Antibody mutations against a 3-hydroxylacyl-ACP dehydratase

The target, a 3-hydroxylacyl-ACP dehydratase from Erwiniaceae: MTFPLSAQSLIPHREGMCCIDSILSIEGPRVQAFVKLHPDHLLLGENGTLDRCGYIELAAQAACALKGVDAAKGRESATALLASVNNFQLFDDAGTGETLLISVAITTELADLSMLEFNVACGQRLLARGELKVFYQADNERSITAQ

The starting binder, with heavy (HC) and light (LC) chains each numbered sequentially: VH: QVQLQQSGADLVRPGASVKLSCTASGFSIINSPIHWVKQRPEQGLEWIGRIIILKDSIKYAPKFQDKATLTADTSSNTAYLQLSSLTSEDTAVYYCGRSSPIISWGQGTTLTVSS VL: DIVMTQSQKLMSTSVGDRVSITCKASQIVDDWLAWYQQKPGQSPKPLIYLASLRHTGVPDRFTGSGSGTDFTLTINNVQSDDLADYFCLQDDESPYTFGAGTKLELK

A model of the two together, with the target as the first chain:
């Protein structure tokens, strides 16, 4: 698999809400993705910047790409369903025109629950970091109903 | 899959108004910018505006500010383009599209304004 | 308003050729530049976004390049299915504006 890849090819947000532009790498439990914040980007607030929920959504969508590689190999694809957010820290704002690097890594897996850590950066500026607990939902249930 | 199904061709008289529809399937219109684009053979493609329901945000190109009104009905998953005070200049094919930049296009609606 | 200029309105080519279609913005649009293909009677189809990223399902023979004001869509090994109109779009600044298009036809 040759990177970078379009995020739409790896993320099971089939309802048209893909907030990431490209997946730069997937190495074991780790993914890096990027997005350039278009003025129409759904996650930008009224002031043209991301809020806390915006960073969390980017991290969750990047986490979905870890299972998207398995789908490309004929394995079941999945959507990440957010169970909790822990230890969220916001260090700086991001706004229109800025390119964000989203880094996510699975730290622990317990049955269908995954614990992840993430950070979001713009160049050398760390913008946000935190921890997620997600359930991976099989994408075929949603694809069947969409047919 | 993702589809945008537009209303059928329409023939209208000058001075009237028309409301063109764009019904989405495979996604919720709440979750994406919905754009409208006008196409005439000699003038090419012109962006009319877009609506982002989740953000309660509507933008119009200045040329269309007094011509077009963008609305949506989330219960029917349908976006609308209303064109008022029609003239022969409004004869065109009208497309809806989702995302910025547009990645999915409706099939187009041909509007003919003729006396 | 940002004017998008495609100086070549019509390009004649042969199957197997390499063609380059240009688009110039009247001001810097960074890489907020997309390319579309349109065949008669059809809606536009997306090819490229962010100046150089291919949409899902677009063949590798389509490549986008450039940034700022000068952009190029390159089609390597032209196929008969590639004969169409090609438009650029800037979505850096409202109103979003299209180039007038370049028609690619067979010699």
């Amino acid at each position: 698999m040759t990177f970078p890849l379009s995020a739409q090819s790896l993320i099971p947000h089939r309802e048209g809400m893909c907030c990431i532009d490209s997946i730069l790498s997937i190495e074991g439990p780790r993914v890096q993705a990027f997005v350039k914040l278009h003025p129409d980007h759904l996650l930008l607030g009224e002031n043209g910047t991301l809020d806390r929920c915006g960073y969390i959504e980017l991290a969750a969508q990047a986490a979905c790409a870890l299972k998207g590689v398995d789908a490309a190999k004929g394995r079941e694809s999945a959507t990440a369903l957010l169970a909790s957010v822990n230890n969220f820290q916001l260090f700086d704002d991001a706004g229109t025109g800025e390119t964000l690097l989203i880094s996510v890594a699975i730290t622990t897996e317990l049955a269908d629950l995954s614990m992840l850590e993430f950070n979001v950066a713009c160049g050398q500026r760390l913008l946000a970091r935190g921890e997620l607990k997600v359930f991976y939902q099989a994408d075929n249930e949603r694809s069947i109903t969409a047919q | 899959q993702v589809q945008l199904q537009q209303s059928g061709a329409d023939l209208v008289r000058p001075g009237a108004s028309v409301k063109l529809s764009c019904t989405a399937s495979g996604f919720s219109i709440i979750n994406s910018p919905i754009h409208w684009v006008k196409q005439r053979p000699e003038q090419g493609l012109e962006w009319i505006g877009r609506i982002i329901i989740l953000k309660d945000s509507i933008k119009y190109a200045p040329k269309f500010q007094d011509k077009a009104t963008l609305t949506a009905d989330t219960s029917s998953n349908t976006a609308y383009l209303q064109l008022s005070s029609l003239t022969s200049e409004d004869t065109a094919v009208y497309y809806c599209g989702r995302s910025s930049p547009i990645i999915s296009w409706g099939q187009g609606t041909t509007l003919t304004v003729s006396s | 308003d940002i004017v998008m200029t495609q100086s070549q309105k019509l390009m004649s080519t042969s199957v197997g050729d390499r063609v380059s279609i240009t688009c110039k913005a009247s001001q810097i649009v960074d890489d907020w530049l997309a390319w579309y293909q349109q065949k008669p009677g059809q809606s536009p189809k997306p090819l490229i976004y962010l100046a150089s990223l291919r949409h899902t399902g677009v063949p590798d023979r389509f490549t986008g390049s450039g940034s700022g004001t000068d952009f190029t869509l390159t089609i390597n090994n032209v196929q008969s299915d590639d004969l169409a109109d090609y438009f650029c779009l800037q979505d850096d600044e409202s109103p979003y504006t299209f180039g007038a298009g370049t028609k690619l036809e067979l010699k």

All structures and binding effects here are computed, not measured.

Problem: HC Ser32 grazes target Gly16 and Leu42, and HC Ile52 rests against target Asp40. Would mutating serine 32 to asparagine and isoleucine 52 to valine give a firmer predicted hold?

Solution: No, a looser one. Asn32 hydrogen-bonds to the Gly16 backbone, but the shorter Val52 hardly reaches Asp40, and LC Tyr96 loses that residue too. Thinner contact around Asp40 may outweigh the gain.

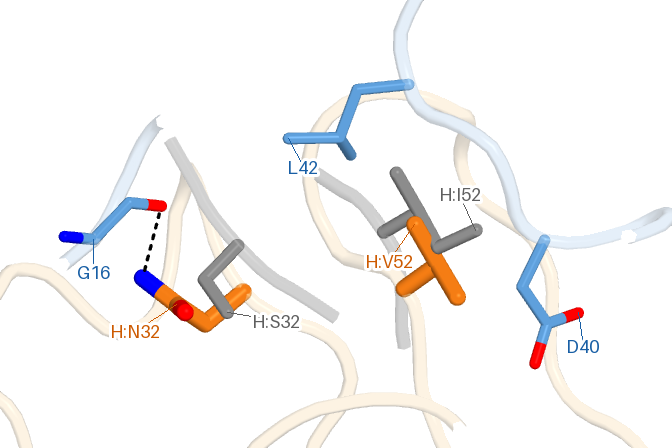
HC serine 32 to asparagine and isoleucine 52 to valine near target Gly16, Asp40 and Leu42, with old side chains gray, new ones orange and target residues blue. Here and below, any dashes link polar atoms that lie close in one sampled model; a bond that most other predictions lack is treated as absent in the text.

Problem: HC Asn31 lies against target Met17, HC Arg50 salt-bridges target Asp40, and LC Tyr49 hydrogen-bonds to the target Asp21 backbone. How does a mutant taking asparagine 31 to histidine, arginine 50 to tyrosine and tyrosine 49 to phenylalanine fare against the incumbent, the best design so far?

Solution: Far worse, by prediction. His31 still meets Met17, but Tyr50 offers Asp40 only a neutral hydrogen bond, and Phe49 touches Asp21 without a hydroxyl to bond with. The lost charge pair is a plausible cause, though not isolated.

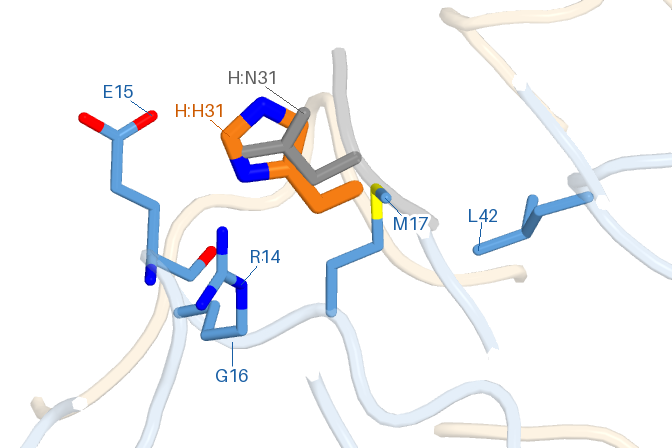
HC asparagine 31 to histidine near target Glu15, Gly16 and Met17.

Problem: HC Pro33 brushes target Asp40 and Leu42, LC Asp30 salt-bridges target Lys36, and LC Leu50 contacts target Asp21 and Lys36. Is predicted binding better or worse after mutating proline 33 to alanine, aspartate 30 to threonine and leucine 50 to lysine?

Solution: Much worse, with no reliable placement on the target. Removing a negative charge near Lys36 while adding a positive one could be responsible.

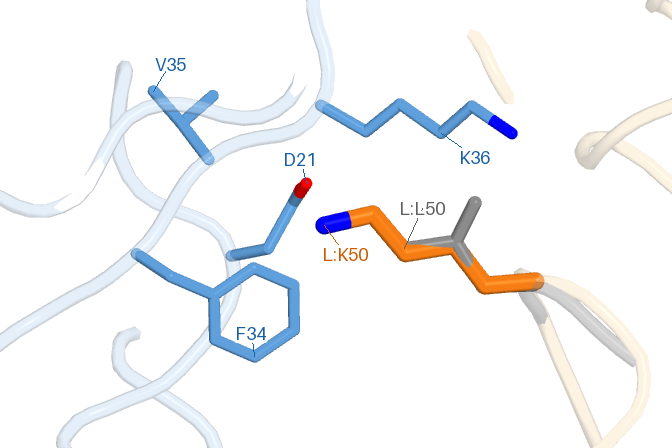
LC leucine 50 to lysine, overlaid on the incumbent's pose, near target Asp21, Phe34 and Lys36.

Problem: HC Arg98 hydrogen-bonds to the target Gly16 backbone, while HC Arg50 and LC Asp30 pair with target Asp40 and Lys36 respectively. Is the binder improved by arginine 50 to glutamine, arginine 98 to lysine and aspartate 30 to asparagine?

Solution: It appears not; predicted binding falls sharply, and the pose is uncertain. Both salt bridges lose their charged binder partner, which may explain it.

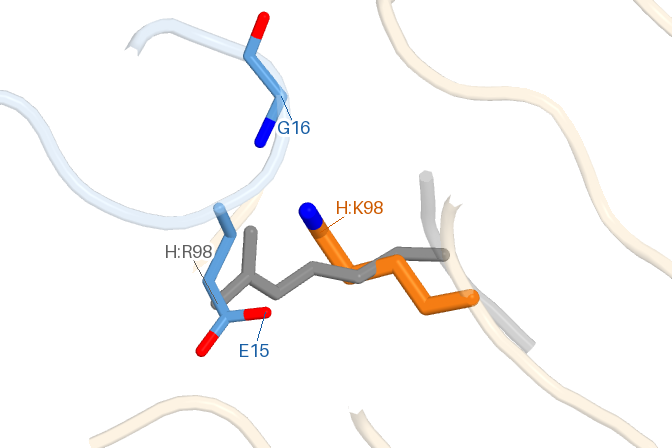
HC arginine 98 to lysine near target Glu15 and Gly16.

Problem: Does mutating only HC arginine 50 to glutamine, at the salt bridge with target Asp40, give tighter predicted binding than the incumbent?

Solution: No, it is far weaker, again without a dependable pose. This mutation suffices for a large loss. Together with the tyrosine mutant, it suggests that Asp40 needs a positive partner here.

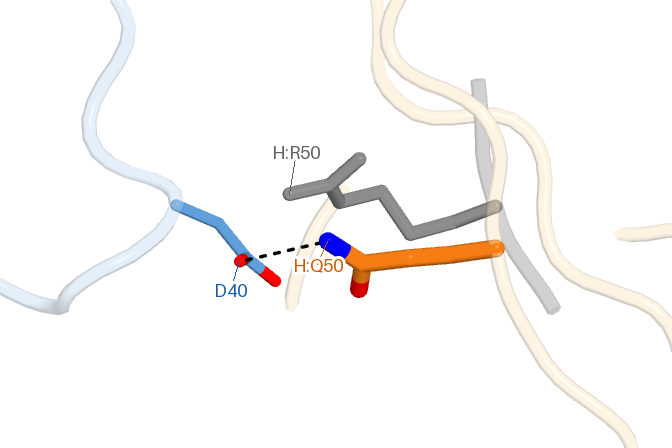
HC arginine 50 to glutamine near target Asp40.

Problem: HC Asn31 contacts target Met17, HC Ser32 skims target Gly16 and Leu42, and HC Ser99 has no stable contact. Would asparagine 31 to glycine, serine 32 to asparagine and serine 99 to phenylalanine firm up the modelled hold?

Solution: No, it slackens. Gly31 scarcely reaches Met17, Asn32 makes only glancing contacts, and Phe99 just brushes target Gly16 and Cys18. Stripping away the side chain that covers Met17 may contribute.

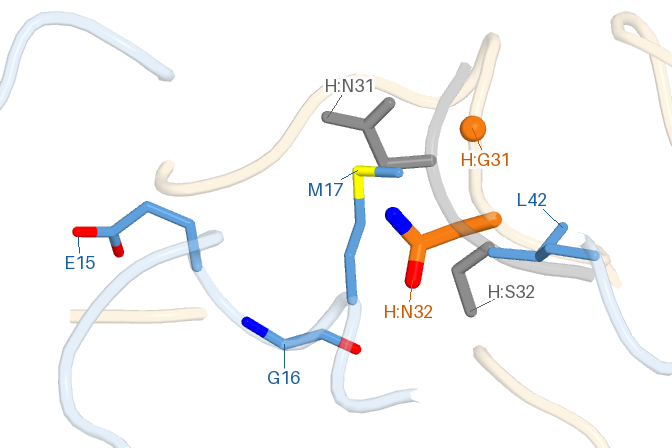
HC asparagine 31 to glycine and serine 32 to asparagine near target Gly16, Met17 and Leu42.

Problem: LC Leu53 lightly touches target Phe34. How does leucine 53 to phenylalanine compare with the incumbent?

Solution: About equally in predicted binding, so leucine stays. The ring settles against target Pro4, Ser22 and Phe34, while LC Tyr96 loses its packing with target Asp40. Extra contact need not bring a net benefit.

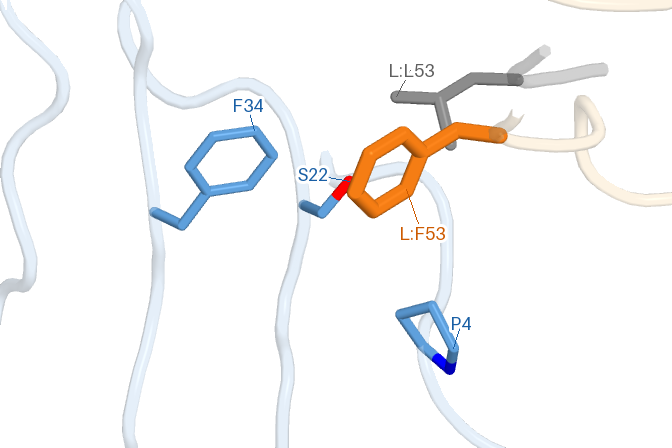
LC leucine 53 to phenylalanine near target Pro4, Ser22 and Phe34.

Problem: HC Arg98, in CDR-H3, bonds to the target Gly16 backbone. Does arginine 98 to serine leave predicted binding better or worse?

Solution: Better, and this mutant becomes the incumbent. Ser98 touches and hydrogen-bonds to target Glu15, HC Val2 meets target Arg14 and Glu15, and HC Asn31 forms a backbone bond with target Met17. The small side chain probably lets this target loop nestle closer.

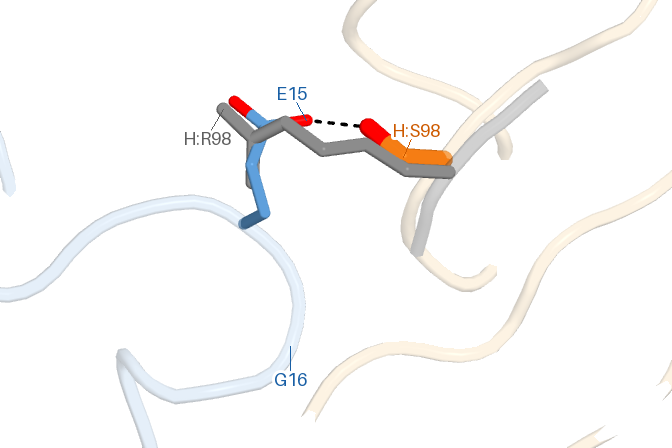
HC arginine 98 to serine near target Glu15 and Gly16.

Problem: HC Pro33 now grazes target Gly16 and Asp40. Is the binder improved by proline 33 to arginine?

Solution: It appears not; predicted binding worsens. Arg33 bonds to the Asp40 backbone, but HC Asn31 and Ser32 lose their bonds to the target Met17 and Gly16 backbones. Proline may hold CDR-H1 in a shape that favors those bonds.

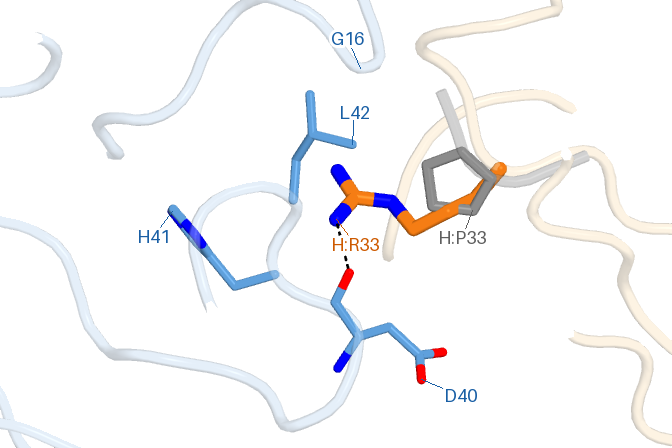
HC proline 33 to arginine near target Gly16, Asp40, His41 and Leu42.

Problem: LC Asp31 salt-bridges target Lys36, and LC Asp91 hydrogen-bonds to target His38. With aspartate 31 to glutamate and aspartate 91 to arginine, is the mutant expected to bind more tightly?

Solution: Yes, and both mutations carry forward. Glu31 only brushes Lys36, while Arg91 keeps the hydrogen bonding and also lies against His38. Its long, positive side chain may suit a loop that includes target Asp40, but neither mutation is tested alone.

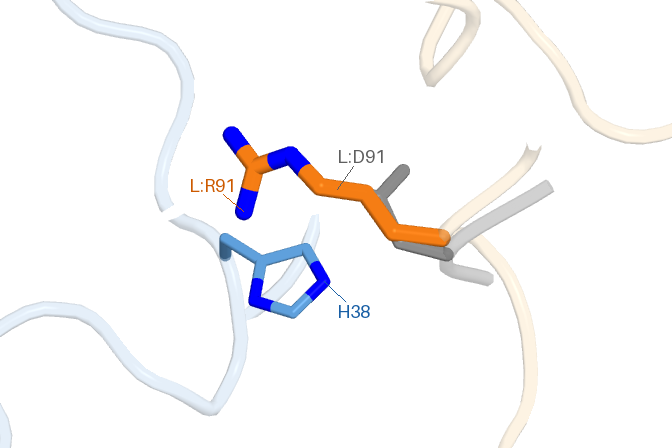
LC aspartate 91 to arginine near target His38.

Problem: HC Phe27 and Ser98 both press against target Glu15, with Ser98 also hydrogen-bonding to it. Would phenylalanine 27 to proline and serine 98 to tyrosine strengthen the predicted hold?

Solution: No, it weakens greatly. Both new residues make only faint contact with Glu15, and the bonds to the target Gly16 and Met17 backbones disappear. Bulk at 98 may crowd this loop, though losing the ring at 27 could matter as much.

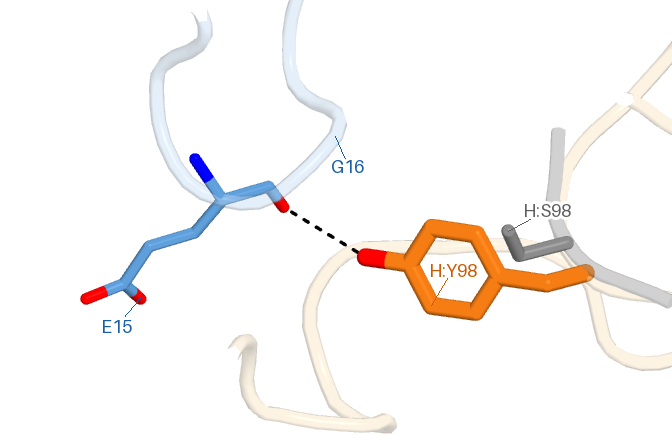
HC serine 98 to tyrosine near target Glu15 and Gly16.

Problem: LC Ser94, in CDR-L3, makes no lasting target contact. How does serine 94 to threonine fare?

Solution: About equally, by prediction, and the incumbent stands. Thr94 also stays clear of the target, so its extra methyl group presumably has nothing to meet.

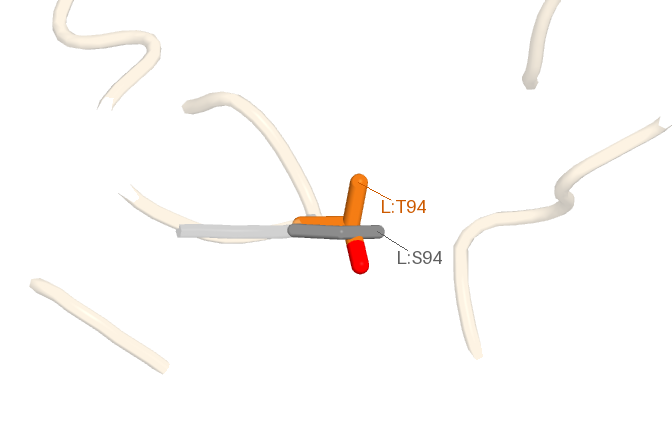
LC serine 94 to threonine, with no target residue close enough to draw.

Problem: HC Leu54, in CDR-H2, rests on target Leu42. Does leucine 54 to tryptophan make predicted binding better or worse?

Solution: Worse. Trp54 still meets Leu42, but contacts with target Glu15, Ser6 and Ser9 are lost elsewhere. The large ring may shift the binder's seating.

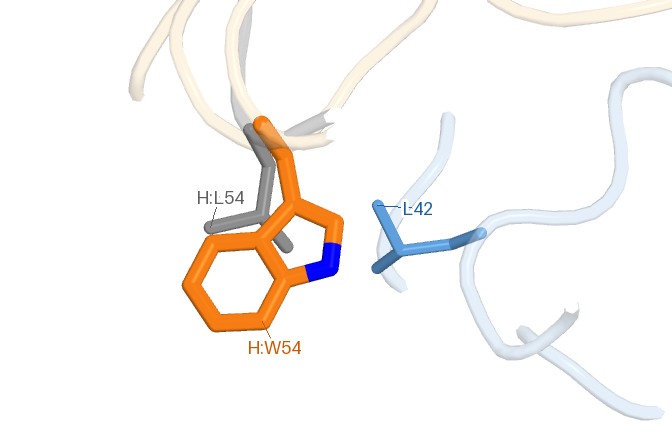
HC leucine 54 to tryptophan near target Leu42.

Problem: HC Asn31 contacts target Met17 and bonds to its backbone, LC Asp92 has no steady partner, and LC Tyr96 touches target His38 and bonds to target Asp40. Is the binder improved by asparagine 31 to tyrosine, aspartate 92 to glycine and tyrosine 96 to valine?

Solution: It appears so; predicted binding strengthens and all three are kept. Tyr31 lies against Met17 without the backbone bond, Gly92 and Val96 make no stable contact, and LC Thr56 gains a hydrogen bond to target Ser9. Aromatic rings can suit methionine, but with several contacts lost, the gain has no clear explanation.

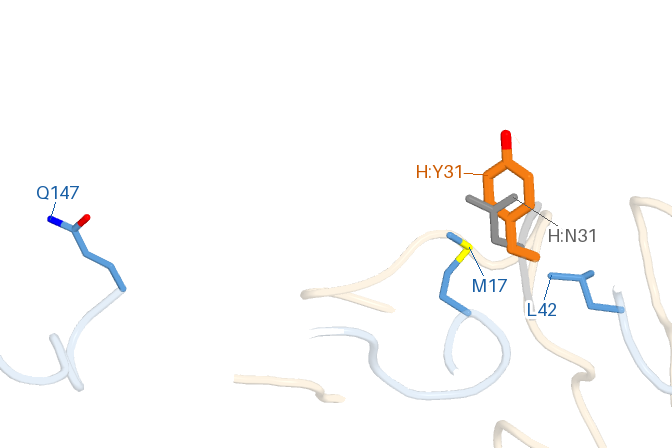
HC asparagine 31 to tyrosine near target Met17, Leu42 and Gln147.

This last mutant is the overall best, predicted to bind far better than the start: VH: QVQLQQSGADLVRPGASVKLSCTASGFSIIYSPIHWVKQRPEQGLEWIGRIIILKDSIKYAPKFQDKATLTADTSSNTAYLQLSSLTSEDTAVYYCGSSSPIISWGQGTTLTVSS VL: DIVMTQSQKLMSTSVGDRVSITCKASQIVDEWLAWYQQKPGQSPKPLIYLASLRHTGVPDRFTGSGSGTDFTLTINNVQSDDLADYFCLQRGESPVTFGAGTKLELK

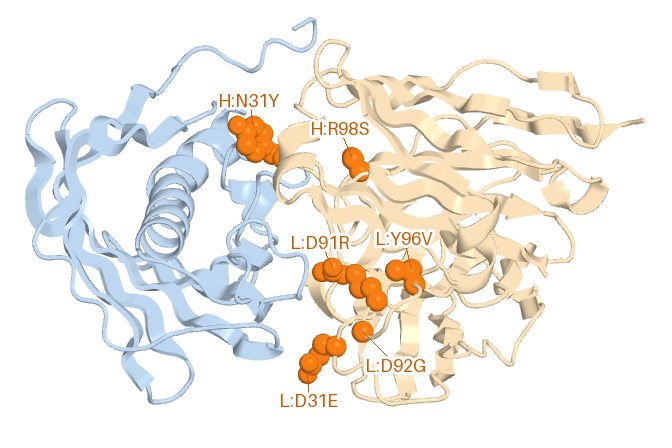
The final complex, with the target pale blue, the binder pale orange and side chains that differ from the start as orange spheres.

The predictions favor a positive arginine at HC 50 facing target Asp40 and a small, polar serine at HC 98 beside target Glu15; single mutations support both. The best design also has aromatic HC Phe27 and Tyr31 on target Glu15 and Met17, and aliphatic HC Ile52 and Leu54 on target Asp40 and Leu42. Acidic LC Asp30 and Glu31 both salt-bridge target Lys36 in the final model, while LC Trp32 and Arg91 cover target His38. LC Tyr49 and Thr56 supply hydroxyl-bearing partners for the target's Asp21 backbone and its Ser6 and Ser9.

The predictions disfavor neutralizing HC Arg50, swapping HC Pro33 for arginine, or enlarging HC Leu54 to tryptophan. Bulk at HC 98 and lost negative charge at LC 30 also look risky, though that evidence involves combined mutations.